Scientist: The target is a YbjN domain-containing protein from Micrococcales, possibly just one domain of it. The site is mostly strands, bordered by loops and a helical stretch.

The target sequence is MGLFSKHDAPERTPQQTPEPRELAPLTHERITATLDAHGYRYAIDGDGDIGGIWDDHVFYFVRIGADREFLQVRGRWTRPLSAEHYLEVLEVANTWNTEKVFPKTYVRVEDDLLGVYAEHAVDYRPGVSDSQLDQHLGCAVSTALAFFSHLDEQYPQAVEEHRALAAAARAAASASDDADEPGRA

The starting nanobody, numbered sequentially, is DVQLVESGGGLVQPGGSLRLSCAASGDTFGIIIMGWYRQAPGKQRELVATIFLGGSTRYADSVKGRFTISRDNAKNTVYLQMNSLRPEDTAVYYCNANKLNSYLRTKSYWGQGTLVTVSS

Co-folded model of the target and the binder:
Amino acid sequence: MGLFSKHDAPERTPQQTPEPRELAPLTHERITATLDAHGYRYAIDGDGDIGGIWDDHVFYFVRIGADREFLQVRGRWTRPLSAEHYLEVLEVANTWNTEKVFPKTYVRVEDDLLGVYAEHAVDYRPGVSDSQLDQHLGCAVSTALAFFSHLDEQYPQAVEEHRALAAAARAAASASDDADEPGRA
Amino acid sequence: DVQLVESGGGLVQPGGSLRLSCAASGDTFGIIIMGWYRQAPGKQRELVATIFLGGSTRYADSVKGRFTISRDNAKNTVYLQMNSLRPEDTAVYYCNANKLNSYLRTKSYWGQGTLVTVSS
Repeated sequence: MGLFSKHDAPERTPQQTPEPRELAPLTHERITATLDAHGYRYAIDGDGDIGGIWDDHVFYFVRIGADREFLQVRGRWTRPLSAEHYLEVLEVANTWNTEKVFPKTYVRVEDDLLGVYAEHAVDYRPGVSDSQLDQHLGCAVSTALAFFSHLDEQYPQAVEEHRALAAAARAAASASDDADEPGRA
Repeated sequence: DVQLVESGGGLVQPGGSLRLSCAASGDTFGIIIMGWYRQAPGKQRELVATIFLGGSTRYADSVKGRFTISRDNAKNTVYLQMNSLRPEDTAVYYCNANKLNSYLRTKSYWGQGTLVTVSS
């Protein structure tokens, strides 16, 4: 069982169709049920957060807010890309945010590499129907993957090879006693 | 909440081979990078090799062509195959993992280390 596995629970078929437009509070169980309905594999981490991997990108499905009434789907593009590309990737993300409705995209410098993220949030304080939740989760994952695929097209070396950049960065940092920061190789 | 246990170290003659293993346990979802570092007596800890979730790898120049890092996702284990070992490869080898949490922040975890001695 690798980093991710599907629940072993038996698949159940609903006895009847849910009432149209019925709104109910967002719950952990409704999120996992929706992921199951899409056939998505997911894991529950040690903090109880729901996570999954698509195309080697890490996603989390979280409930936030004082009453945990907001859904947020958070994804990270997991290709290594040197921080020297920060301004280029910032422009790619900004252009996406200007031209596309989904998802929210942003970039962070993380030591000598870039973290590139896609997020989707929905306020469910009034409640959410099963069909709306299904649509919103599907949209969140599919649009994040579209953005990540766009990045893969722009930076094919990040997908295949970055050895020359890593060698240069490693040589420059060889005398460094870098702290225990994440992402530092 | 992530434990890394190295194994496979030992005494080997120059030109020999060893395979290091690092098993990750505990809260392992979100580990996006795993790798090996080494520290020889009187020297600073240095990167040996890393592997990213998607399989991309990075190597120190001193080990390219001789060492190979690989990952078995089913066993949550990373391996370092060390061939053509030299006395200068003598060091304690440490496993490292970087885990992304639900707040999209990473945290670094370290193993206790396994000793590799290359000597006749």

Colleague: All structures and outcomes here are computed, with no experimental check.

Scientist: In the binder's CDR3, Leu104 rests against target Arg74, Tyr117 and Glu119. What does Leu104Met do?

Colleague: It is predicted to boost binding, so this design becomes the parent sequence. The pose shifts, and methionine trades Glu119 for target Tyr60, keeping a backbone hydrogen bond to Arg108. Its flexible, unbranched chain probably fits better between the tyrosines.

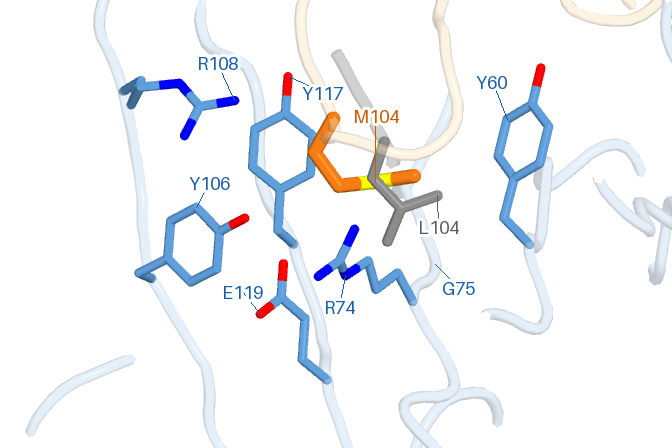
Leu104Met near target Tyr60, Arg74 and Tyr117, with the old binder overlaid on the new pose (old side chain gray, new orange, target blue). In every panel, a dashed line is a polar contact in that particular model; the text counts only contacts that most of the models share.

Scientist: What about Met104Phe with Ser102Lys? The serine hydrogen-bonds to target Asp49 and lies against Tyr60.

Colleague: The pair is predicted to diminish binding sharply and is dropped. Lysine forms a salt bridge with Asp49, and phenylalanine adds target Gly75 and Arg76, but the binder moves. Either larger residue may crowd the loop.

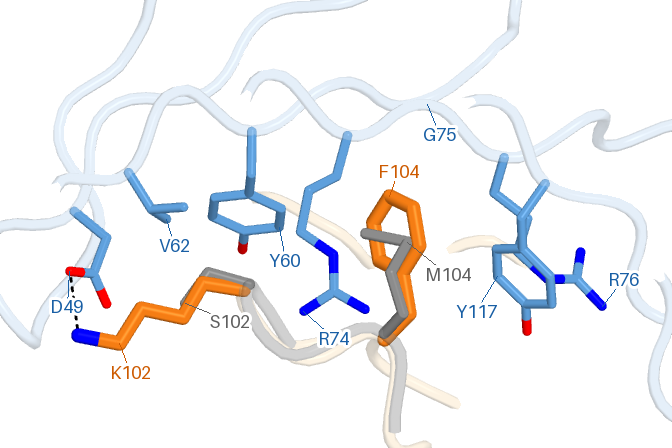
Ser102Lys and Met104Phe beside target Asp49, Tyr60 and Arg76.

Scientist: Phe29 in CDR1 covers target Ala43, Gly51, Gly52, Ile53, Val58 and Tyr60, while Gly55 in CDR2 grazes target His162. How do Phe29Leu and Gly55Leu fare?

Colleague: They diminish predicted binding, and the parent sequence stays. In a shifted pose, Leu55 meets His162, but Leu29 reaches only Ala43, Asp45 and Gly51. That lost coverage may matter, though this design cannot separate the mutations.

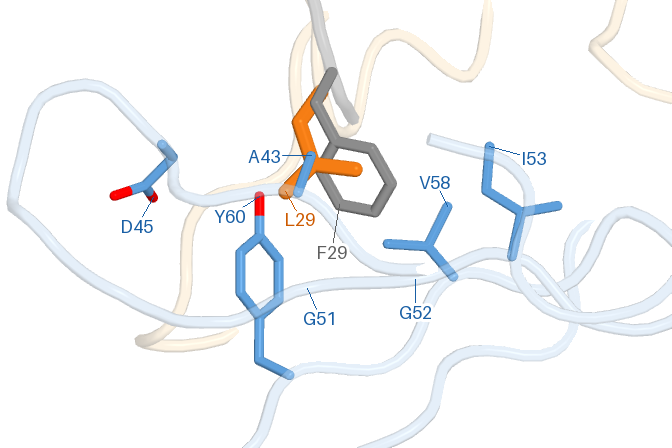
Phe29Leu over target Ala43, Gly51, Ile53 and Tyr60.

Scientist: The binder's Met104 contacts target Tyr60, Arg74 and Tyr117. And Met104Ile?

Colleague: It is predicted to diminish binding greatly, so methionine remains. Isoleucine loses all three, lying against target Tyr106 and Arg108 instead. Branching next to the backbone probably suits this spot poorly.

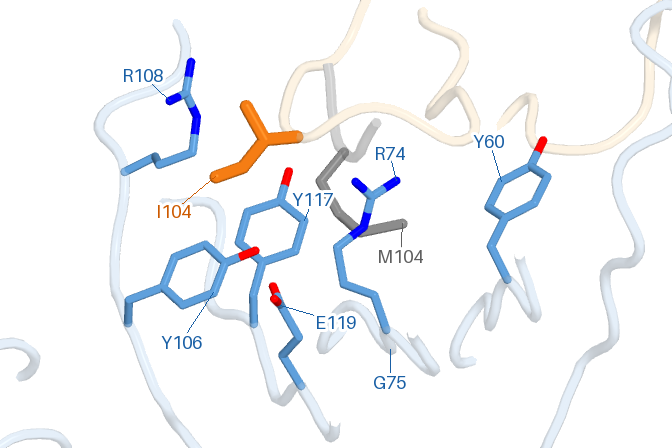
Met104Ile among target Tyr60, Arg74, Tyr106 and Arg108.

Scientist: Asn101 in CDR3 only brushes target Tyr60. What happens with Asn101Trp?

Colleague: Predicted binding is heavily diminished, and the mutation is discarded. Tryptophan reaches target Asp47, and its backbone bonds to Arg74, but the pose changes and the binder's Met104 loses both tyrosines. The bulky ring seems to disturb its neighbours.

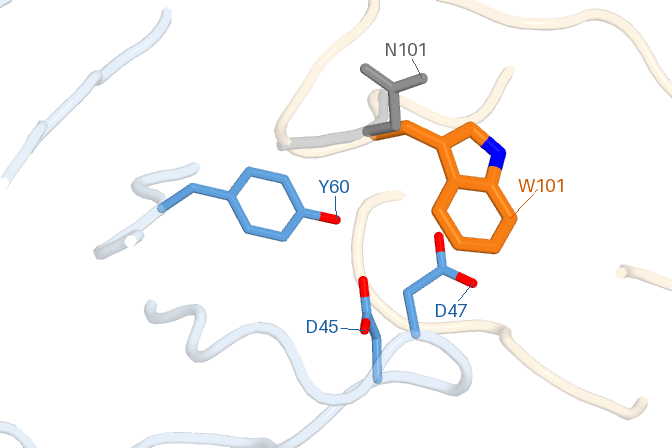
Asn101Trp near target Asp45, Asp47 and Tyr60.

Scientist: And Phe29Leu alone, on that patch from target Ala43 to Tyr60?

Colleague: This too is predicted to diminish binding, so phenylalanine stays. Leucine picks up Asp45 but loses Gly52, Ile53 and Val58. A broad ring likely covers this flat, glycine-containing surface better.

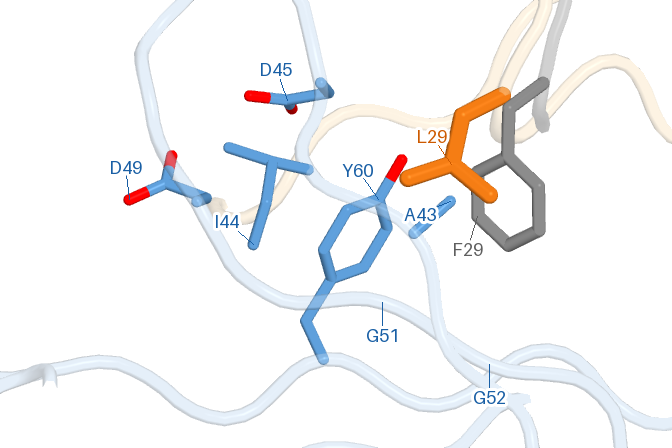
Phe29Leu beside target Ala43, Asp45, Gly51 and Tyr60.

Scientist: In CDR2, Leu53 touches target Ile53 and Asp56, and Ser56 touches target Pro80. What about Leu53Ile with Ser56Pro?

Colleague: Together they are predicted to boost binding, and both enter the parent sequence. The isoleucine swaps target Ile53 for Thr78, while proline keeps Pro80 and adds His162. Better packing or a stiffer loop could be responsible.

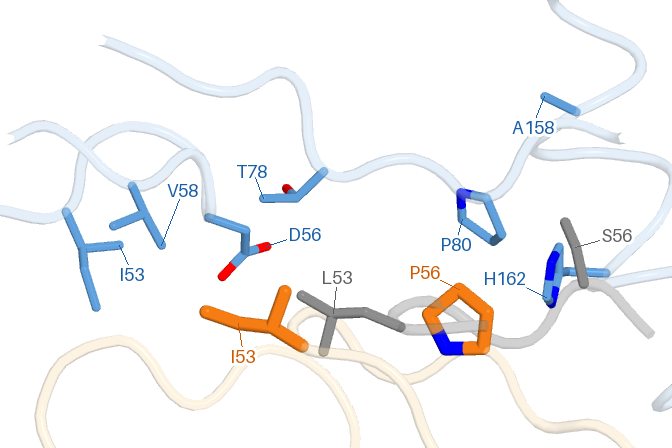
Leu53Ile and Ser56Pro facing target Asp56, Thr78, Pro80 and His162.

Scientist: Ile32 in CDR1 leans on target Arg76. What does Ile32Trp give?

Colleague: Predicted binding is essentially unchanged, and isoleucine is retained. Tryptophan adds target Thr78, but as the pose adjusts, the binder's Arg105 stops packing against target Arg108. Gain and loss may cancel.

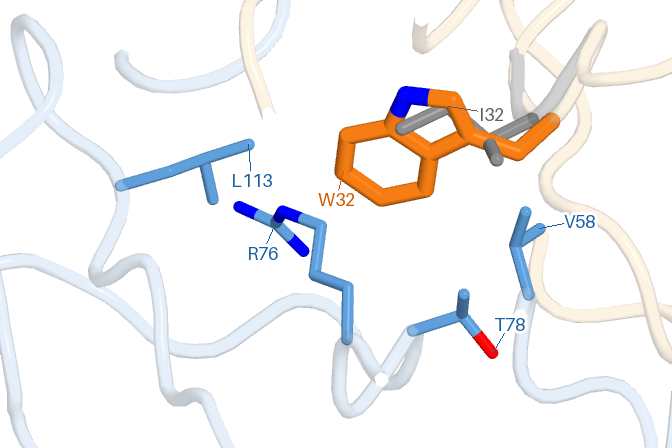
Ile32Trp near target Arg76 and Thr78, with the old binder overlaid on the new pose.

Scientist: The binder's Asn101 and Tyr103 just skim target Tyr60 and Arg74, respectively. How about Asn101Ser with Tyr103Val?

Colleague: The combination is predicted to diminish binding and is set aside. Both replacements make the same faint contacts, so the interface offers little explanation.

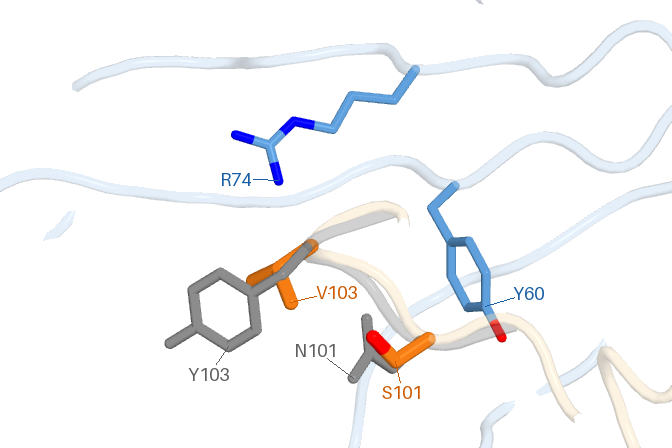
Asn101Ser and Tyr103Val near target Tyr60 and Arg74.

Scientist: The binder's Gly30 grazes target Val58 and Tyr60, and its Arg105 lies against the similarly charged target Arg108. What of Gly30Arg with Arg105Ser?

Colleague: They are predicted to diminish binding severely, so neither is kept. No reliable pose emerges, leaving no contacts to interpret. Arginine may not fit where glycine sits, but either mutation could be responsible.

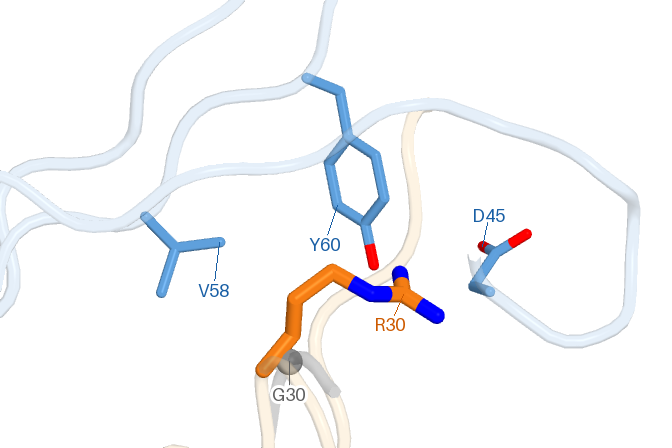
Gly30Arg, overlaid on the earlier pose, near target Asp45, Val58 and Tyr60.

Scientist: In CDR2, Gly54 lightly touches target Asp56, and Thr57 has no lasting contact. And Gly54Arg with Thr57Ile?

Colleague: Predicted binding is much diminished, and the parent sequence stands. Arginine forms a salt bridge with Asp56 and isoleucine brushes target Leu165, but the pose moves and the binder's Ile53 loses Thr78. The loop may need glycine's flexibility.

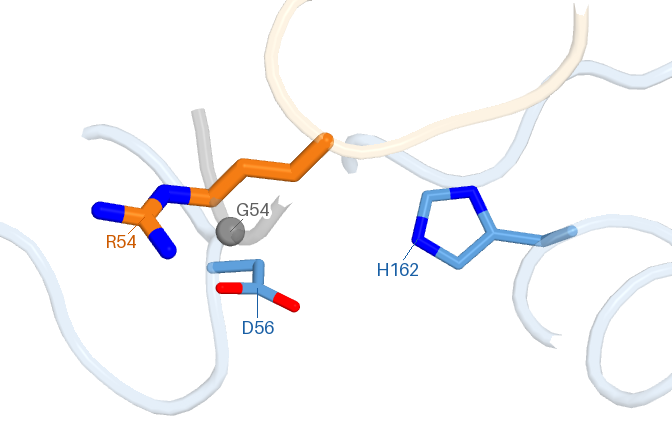
Gly54Arg beside target Asp56 and His162.

Scientist: What about Gly54Pro, again beside target Asp56, with Leu100Phe? That CDR3 leucine packs against target Val58 and Arg76, and its backbone bonds to Tyr60.

Colleague: This design is predicted to diminish binding drastically and goes no further. Its placement is uncertain. Proline could strain CDR2, or phenylalanine could overfill the leucine's space.

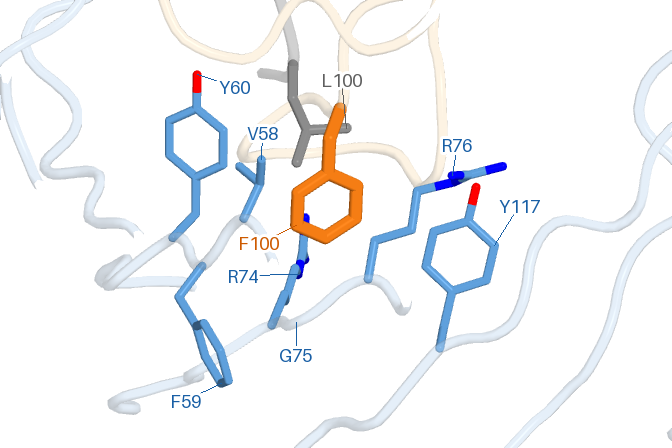
Leu100Phe among target Val58, Tyr60 and Arg76.

Scientist: The binder's Pro56 touches target Pro80 and His162, while its Tyr59 makes no stable contact. What comes of Pro56Glu with Tyr59Phe?

Colleague: A boost in binding is predicted, and both join the parent sequence. Glutamate keeps only Pro80, and Phe59 still has no stable partner. However, the binder resettles so that its Ile32 gains target Val58 and Thr78, suggesting an indirect benefit from either mutation.

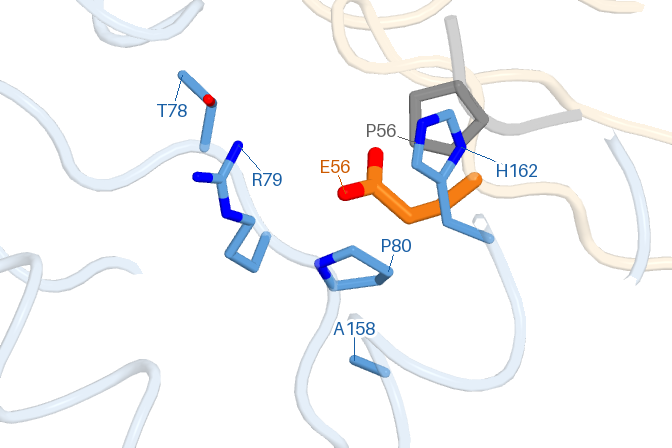
Pro56Glu near target Arg79, Pro80 and His162.

Scientist: The binder's Thr57 now grazes target Glu161 and Leu165. What does Thr57Gln do?

Colleague: It leaves predicted binding about level, so threonine stays. Glutamine merely brushes target His162, probably too peripheral a contact to matter.

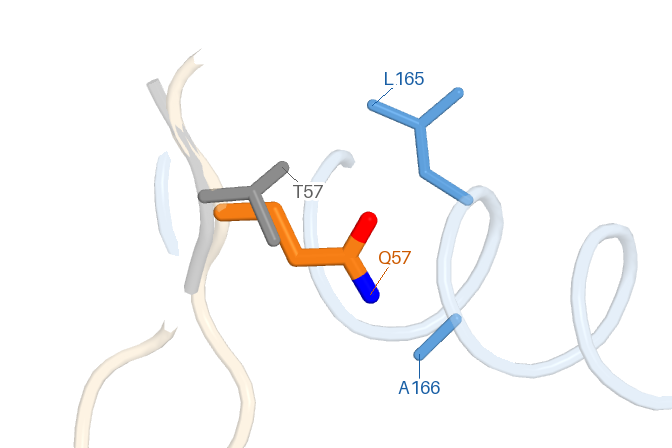
Thr57Gln near target Leu165 and Ala166.

Scientist: And Gly30Leu with Tyr103Phe? The glycine skims target Val58 and Tyr60, and the tyrosine skims target Arg74.

Colleague: They are predicted to diminish binding steeply and are not adopted. Phe103 remains marginal. Leu30 packs against target Ile53, Val58 and Tyr60, but the pose shifts: the binder's Phe29 loses Val58 and Tyr60, and its Asp27 stops packing on Gly46. Leucine plausibly competes for the ring's space, although it is not tested alone.

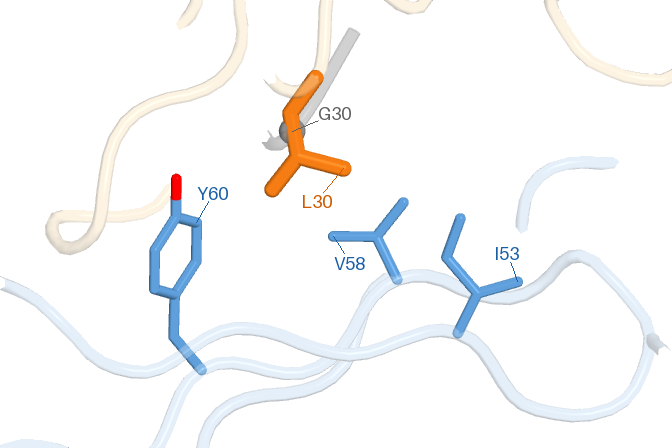
Gly30Leu against target Ile53, Val58 and Tyr60.

Scientist: Which design comes out best?

Colleague: The one carrying Leu53Ile, Ser56Glu, Tyr59Phe and Leu104Met relative to the start. It is predicted to boost binding greatly, with a confidently modelled interface.

Its sequence is DVQLVESGGGLVQPGGSLRLSCAASGDTFGIIIMGWYRQAPGKQRELVATIFIGGETRFADSVKGRFTISRDNAKNTVYLQMNSLRPEDTAVYYCNANKLNSYMRTKSYWGQGTLVTVSS

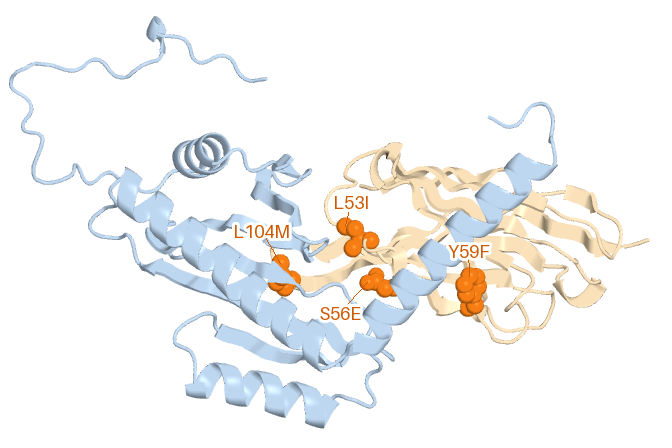
The final complex, with the target pale blue, the binder pale orange and the changed side chains as orange spheres.

Scientist: What does this target want from a binder?

Colleague: The predictions favor hydrophobic coverage of its strands: an aromatic ring at binder position 29, flexible methionine at 104, and aliphatic Ile32 and Leu100 against target Val58 and Arg76. In CDR2, Phe52 covers target Pro80 and Leu113, and Ile53 meets Thr78, while position 56 accepts varied chemistry.

The best design also keeps polar anchors, pairing binder Asp27 with the target's Gly46 backbone, Ser102 with target Asp49, and Arg58 with target Asp112.

The predictions argue against leucine at 29, isoleucine at 104 and tryptophan at 101. Glycines 30 and 54 look worth preserving, though they change only in paired mutations. Above all, avoid gaining a contact or salt bridge at the cost of existing packing.